# Shaping a minibinder against a DUF2267 protein

A phenylalanine on one of the target's helices lay where both interface helices of the binder and an adjoining loop converged. The target was a DUF2267 domain-containing protein from Bacteroidota, and its partner was a 70-residue minibinder. However plausible they seem, all structures and binding effects described here were computed, not measured.

Target sequence: MVLDFDKYATKGNEFIRLVAMELEVPRDMAGRITRAVLHALRNRFNHQESFHLLAQLPMAIKSVYVDGWRFGQPVPRIRHITELLDEVRAEDGKMSGYDFGNNAKALRAVKAVFKSLGSFVSPGQLNDLLATLPNEIRVFLQDAVPSVSTVSQK

Starting binder: NDDDSAEQRLKRRVARIILKIGIQYVKKQLGPDDGLTDEQIVNKAVKLGSKAIPDLKDPFEDVGKDILNQ

A model of the two together, with the target as the first chain:
């Protein structure tokens, strides 16, 4: 993390707590998982889509999302969920075997982060992001966020 | 007080990364013959960022000034 946010990162802590709770993992592991998944998703979105997503993320999570971001870096087109999972593991680096294990675990991790996005991002924006994804990937991620976007007040 | 200052530093860091991306985006949209000054390019990028992420408007403006003074 770029800054120590403990005092002012309440919504960022809630984001990470939801991931940790969903995966039943320690908070530091949930943090690495969140970073890796957000960076892999960043590779799927154009800059306009990323900016719209950033507008709705907690500031601490915005910081995670933008870390290491560079303009114009070419990213391969992908179609299949396993390609997304490979990118997630690549983003996590040396910890990826521990944090993600196998494809089943990596998929659960991606779904958990996307579900946590659904707690912060409006249903309209979430649908817009899903619509930009390759069909196979979209179907897997739609499954992670049922029609209930969250019942928390807006 | 000091906690507000930490949040402002975080906002500035995030805004700097986003604005640098926005500046490159604006440059990419321009042809070599467009002739815009660095100030005009930065101001366009600040405007785009502020429209997209309104809670970073003030940090975008501050970082834009910093970039132009370098």
């Amino acid at each position: 993390m770029v800054l120590d946010f403990d005092k002012y990162a309440t919504k960022g802590n809630e984001f990470i707590r939801l991931v940790a709770m969903e995966l039943e993992v320690p908070r530091d592991m949930a943090g690495r998982i969140t970073r890796a998944v957000l960076h892999a998703l960043r590779n799927r979105f154009n800059h306009q889509e990323s900016f719209h997503l950033l507008a709705q993320l907690p500031m601490a999570i915005k910081s995670v999302y933008v870390d290491g971001w560079r303009f114009g870096q070419p990213v391969p087109r992908i179609r299949h969920i396993t390609e997304l999972l490979d990118e997630v593991r690549a983003e996590d680096g040396k910890m990826s075997g521990y944090d993600f294990g196998n494809n089943a675990k990596a998929l659960r991790a991606v779904k958990a982060v996307f579900k946590s996005l659904g707690s912060f991002v409006s249903p309209g924006q979430l649908n817009d992001l899903l619509a930009t994804l390759p069909n196979e990937i979209r179907v897997f991620l739609q499954d992670a966020v049922p029609s209930v976007s969250t019942v928390s007040q807006k | 007080n000091d906690d507000d200052s930490a949040e402002q530093r975080l906002k500035r860091r995030v805004a700097r990364i986003i604005l640098k991306i926005g500046i490159q985006y604006v440059k990419k949209q321009l042809g070599p013959d467009d002739g815009l000054t660095d100030e005009q390019i930065v101001n366009k990028a600040v405007k785009l960022g502020s429209k997209a992420i309104p809670d970073l408007k003030d940090p975008f403006e501050d970082v834009g000034k910093d970039i132009l003074n370098q």

That phenylalanine, target F51, met binder I18, A52 and I53. Binder helix 1 also ran across target M59, V66 and F71, while binder D55 formed a salt bridge with target K62. A script chose the substitutions, making each mutant from the incumbent, the best design so far.

## 1. L10F and K11A

The predicted effect of L10F with K11A was strongly negative. Both original helix 1 residues had rested against target M59, and the mutant could not be placed reliably. Adding a ring while shortening its neighbor may have disturbed that packing, but neither substitution was tested alone.

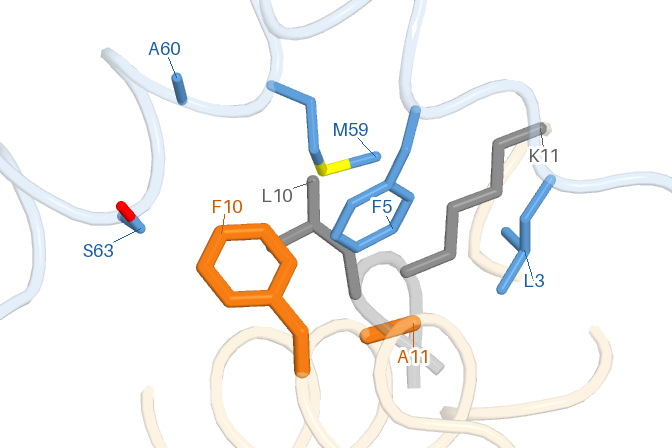
L10F and K11A near target F5, M59 and S63, with old side chains gray, new ones orange and target residues blue. The close-ups each come from a single predicted structure, whose polar contacts are dashed; the description keeps to bonds found in a majority of the models.

## 2. S5T and L10F

S5T with L10F was predicted to impair binding severely. Binder S5, in a loop, had made no lasting target contact, whereas L10 had touched target M59. No dependable binding geometry emerged to explain the loss.

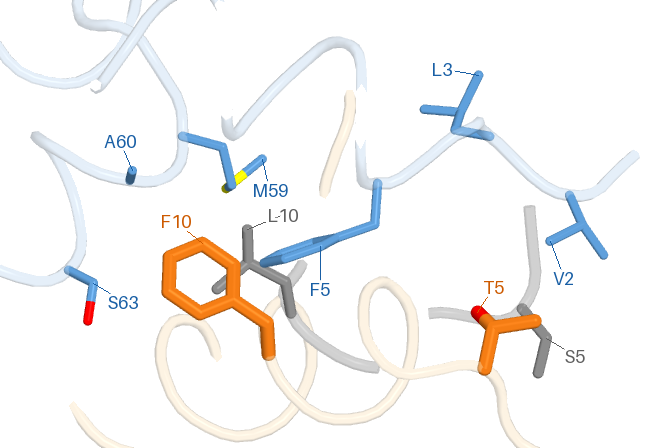
S5T and L10F with target L3, F5 and M59.

## 3. I21M and D55W

Together, I21M and D55W were predicted to destabilize the complex greatly, and its arrangement became uncertain. Binder I21 had nestled among target H47, W69 and F71. Tryptophan could not reproduce the charge pairing of binder D55 with target K62, a plausible part of the cost.

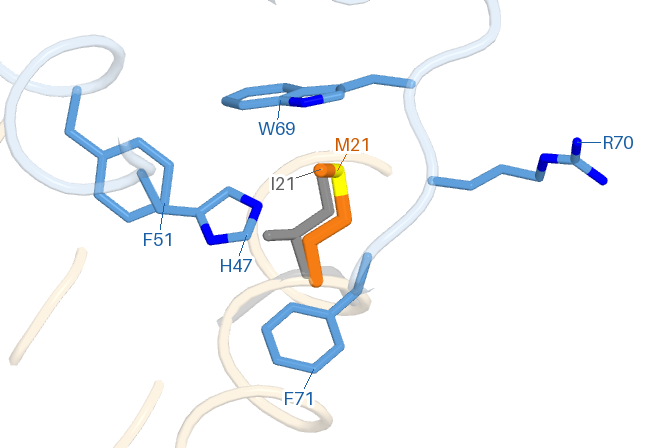
I21M overlaid on the incumbent's pose, near target H47, W69 and F71.

## 4. I17M and D55I

For I17M with D55I, the predicted effect was strongly negative. A flexible chain replaced the branched helix 1 residue against target V66, and the binder loop again lost the charge facing target K62. Either could have contributed to the lack of a reliable fit.

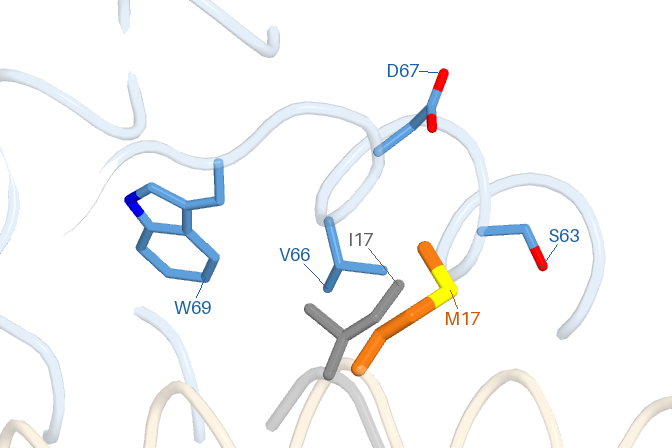
I17M beside target S63, V66 and W69.

## 5. Y25F and L56I

Y25F and L56I were jointly predicted to impair binding. Binder Y25 had only grazed target F71, while L56 in the loop had leaned on target M59. Removing a hydroxyl and moving a branch point were conservative changes, yet they left the binder's placement uncertain.

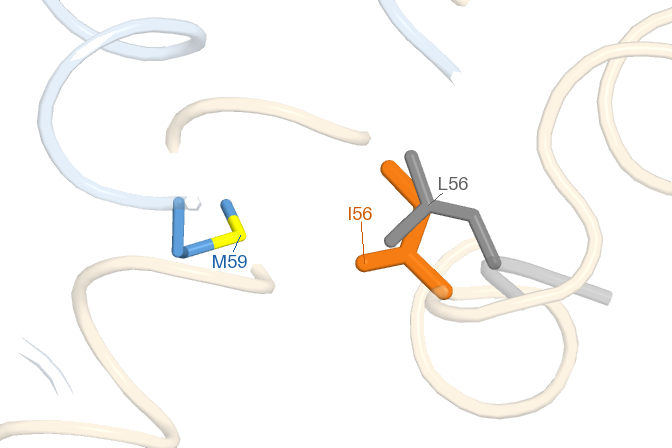
L56I beside target M59.

## 6. R13I and Q24K

Combining R13I with Q24K was predicted to destabilize the complex severely. On helix 1, R13 had brushed target L3, and Q24 had lain against target F71. One positive charge was removed and another added, but without a trustworthy model the cause remained unclear.

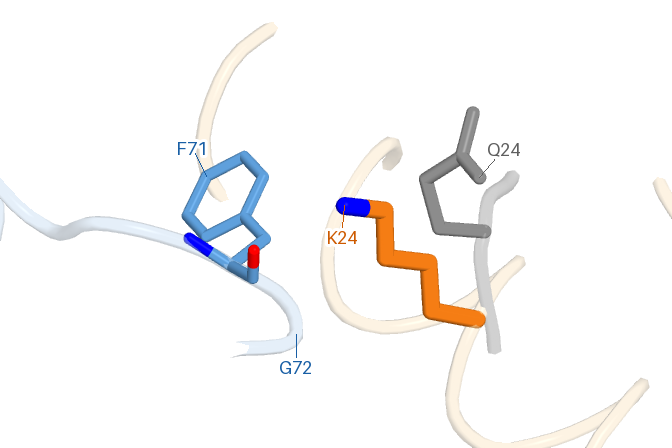
Q24K near target F71 and G72.

## 7. R13I and I21D

R13I paired with I21D had a large negative predicted effect, and no clear binding mode survived. Binder R13 had been peripheral, but I21 had faced target H47, W69 and F71. A carboxylate among those rings would probably pay heavily for shedding water.

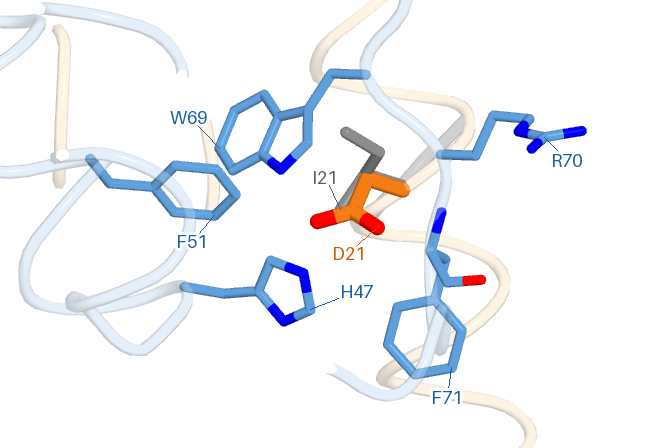
I21D superimposed on the incumbent's pose, with target H47, W69 and F71.

## 8. I53V and L56Y

The loop substitutions I53V and L56Y were predicted to impair binding greatly. Valine offered less surface to target F51, L54 and A55, while tyrosine needed more room beside target M59. A shape mismatch was plausible, though the mutant's position was unresolved.

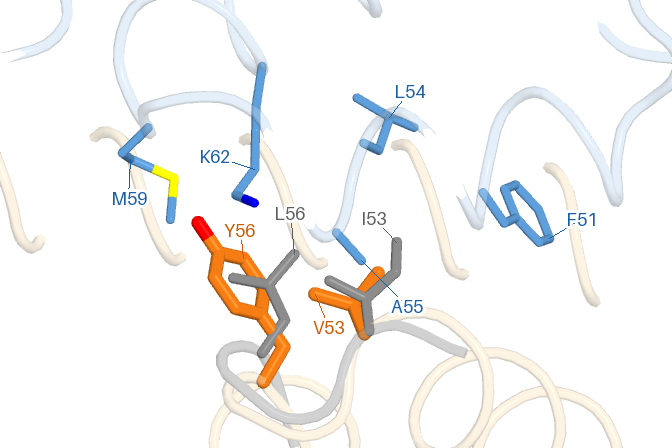
I53V and L56Y overlaid on the incumbent's pose, near target F51, L54, A55 and M59.

## 9. I18Y and I21H

With I18Y and I21H, the predicted effect was strongly negative. Binder I18 had fitted against target F51, L54 and V66, one turn from the aromatic contacts of I21. Rings bearing polar groups may have suited this greasy surface poorly, and no convincing complex emerged.

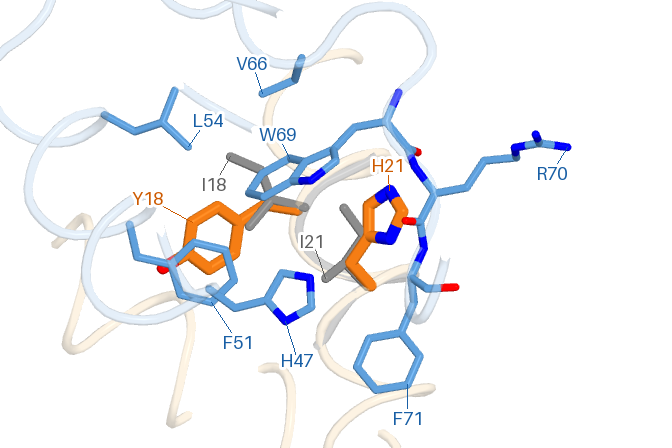
I18Y and I21H placed on the incumbent's pose, with target F51, L54, V66 and W69.

## 10. I21M and K28M

I21M with K28M was predicted to destabilize the complex, so the starting design remained the incumbent. Binder M21 kept the old partners and added target S50 and F51, but position 28 let go of target F71. Elsewhere, binder R13 paired with target D67 and binder L48 reached target F51, while the salt bridge from binder D55 to target K62 disappeared. The gains apparently did not repay the losses.

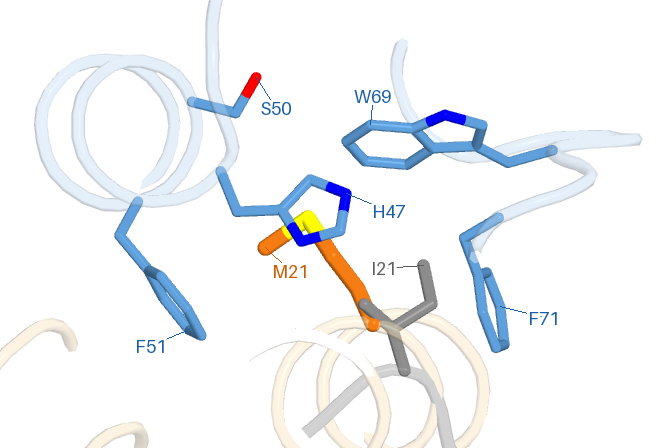
I21M among target H47, S50, F51, W69 and F71.

## 11. L10F and G49L

L10F with G49L was predicted to improve binding greatly, and this mutant became the incumbent. Where leucine had reached only target M59, binder F10 also met target L3, F5, A60 and S63. On helix 2, L49 put a side chain against target F51, where glycine had offered none. Binder I21 also gained target F51, and binder Y25 gained target H47 and Q48.

Because L10F had also appeared in two poor mutants, the ring was no guarantee of improvement. L49 may have steadied an arrangement in which F10 was useful, but their shares were not separated.

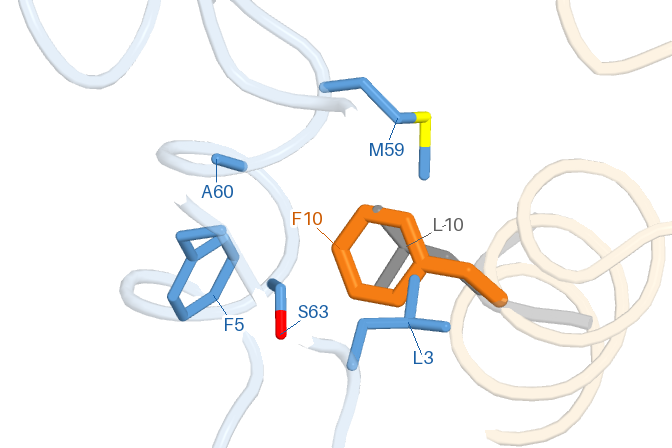
L10F among target L3, F5, M59, A60 and S63.

## 12. R13A and V14L

Adding R13A and V14L had a strongly negative predicted effect. Binder position 13 had no persistent contact before or after. L14 extended the valine's contacts with target M59 and S63 to K62 and V66, but binder K11 lost target M59 and D55 lost its salt bridge. The larger side chain may have crowded target K62.

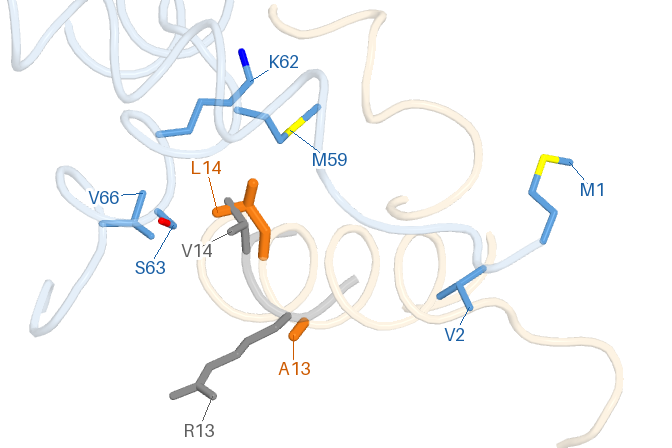
R13A and V14L with target M59, K62, S63 and V66.

## 13. R13K and A52L

The predicted effect of R13K with A52L was about neutral, and neither was kept. Binder position 13 stayed unengaged. On helix 2, L52 pressed on target F51, which alanine had only skimmed. That gain was perhaps offset as binder Y25, L48 and I53 lost target Q48, F51 and L54, respectively.

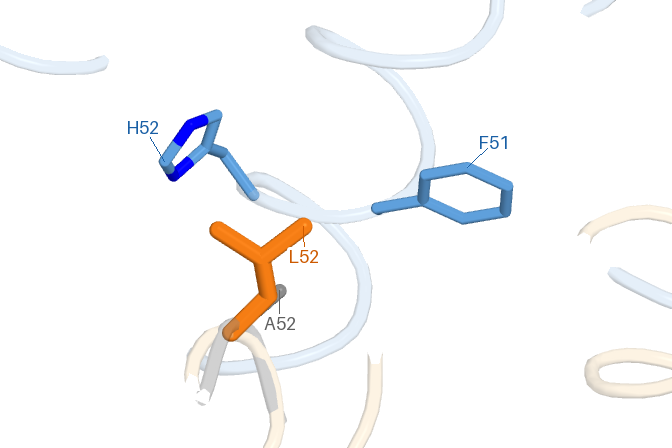
A52L beside target F51 and H52.

## 14. R9W and I53M

R9W and I53M together were predicted to impair binding. Neither residue at binder position 9 held the target steadily, and M53 retained target F51, L54 and A55. The cost may have arisen elsewhere, since binder Y25 left target Q48 and binder D55 parted from target K62.

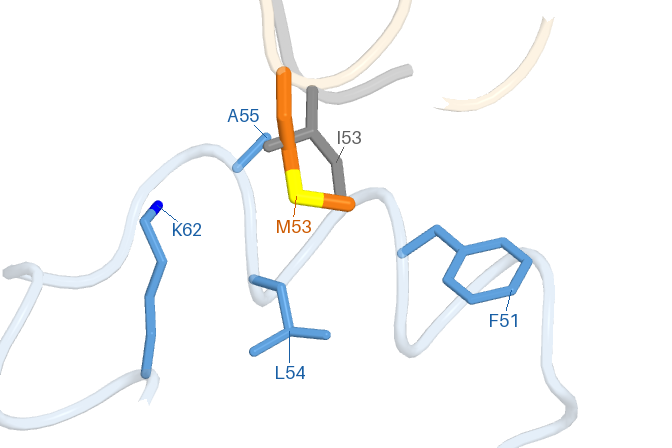
I53M with target F51, L54, A55 and K62.

## 15. V14W and I53W

V14W with I53W was predicted to destabilize the complex severely. Binder V14 had sat against target M59 and S63, and binder I53 against target F51, L54 and A55. Two indoles were probably too bulky for these sites, although no reliable structure confirmed it.

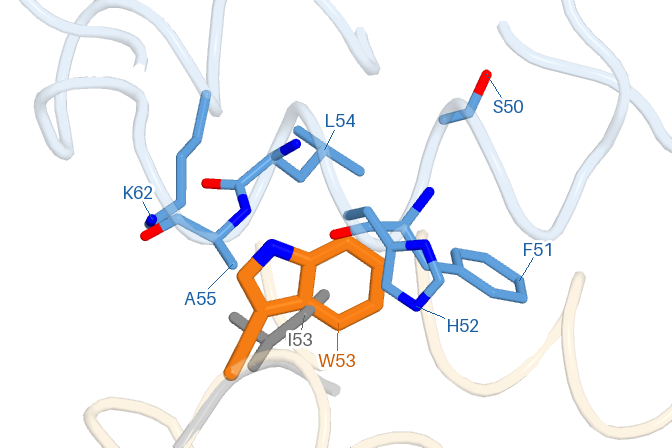
I53W overlaid on the incumbent's pose, near target F51, L54 and A55.

## 16. K11A and A52T

K11A with A52T was predicted to stabilize the complex, and both joined L10F and G49L in the incumbent. Binder T52 turned glancing contacts with target F51 and H52 into closer packing, perhaps because a small, partly polar branch suited those rings. A11 only brushed target Y8 and M59, whereas lysine had packed against M59.

Binder A6 gained target F5, while binder V14, Y25 and L48 lost target M59, Q48 and F51, respectively. With such mixed changes, neither substitution could be credited alone.

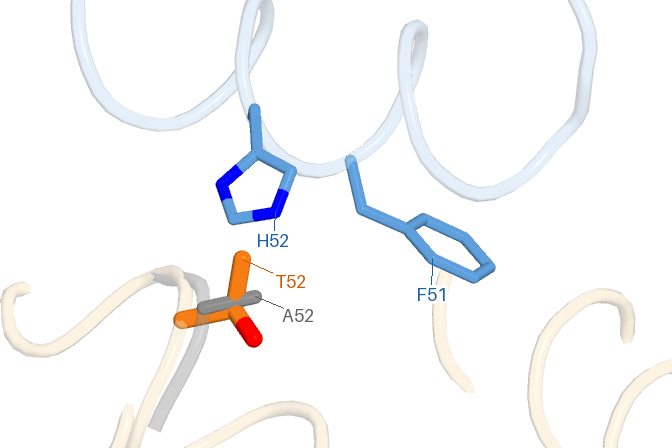
A52T beside target F51 and H52.

## 17. I21A and I53P

For I21A with I53P, the predicted effect was strongly negative, and the binder had no well-defined placement. Alanine probably could not span target F51, W69, R70 and F71 as isoleucine had. Proline may also have bent the binder loop away from target F51 and A55.

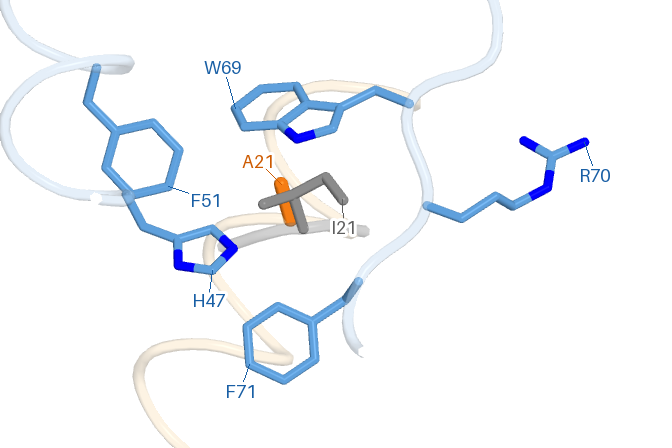
I21A superimposed on the incumbent's pose, with target F51, W69, R70 and F71.

## 18. A6L and E7D

A6L with E7D was predicted to leave binding about unchanged, so the incumbent stood. Early in helix 1, L6 touched target F5 more lightly than alanine had. Binder E7 had packed against target F5 and Y8 and paired with target K7. D7 kept target Y8 and hydrogen-bonded to the backbone of target F5, but lay against the like-charged target D4. These changes may have roughly cancelled.

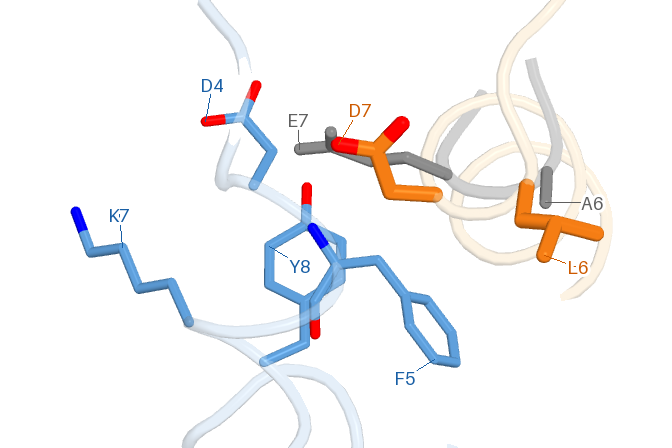
A6L and E7D with target D4, F5, K7 and Y8.

## What this target wanted from a binder

The best design was mutant 16, carrying L10F, K11A, G49L and A52T. It was predicted to bind far better than the starting design, with a confidently modelled interface.

Final binder: NDDDSAEQRFARRVARIILKIGIQYVKKQLGPDDGLTDEQIVNKAVKLLSKTIPDLKDPFEDVGKDILNQ

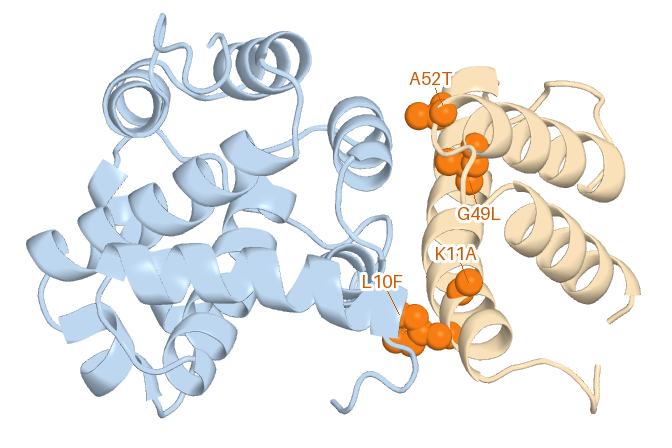
The whole final complex, with the target pale blue, the binder pale orange and side chains differing from the start as orange spheres.

The predictions favored surrounding target F51 with binder I18, I21, Y25, L49, T52 and I53: mostly medium-sized, branched hydrophobic side chains, plus a tyrosine and a compact threonine. In the company of L49, they also favored an aromatic residue at binder position 10, between target F5, Y8 and M59. The best model kept a small V14 against target S63, aliphatic I17 and L56 against target V66 and M59, and the long chains of Q24 and K28 along target F71.

An acidic residue at binder position 55 also appeared valuable, since every mutant that replaced D55 or was seen to lose its bridge to target K62 fared worse. The predictions argued against extra bulk at binder positions 14 and 18, and no mutant replacing I21 or I53 matched its incumbent. Because all substitutions came in pairs, these single-position preferences remained inferences.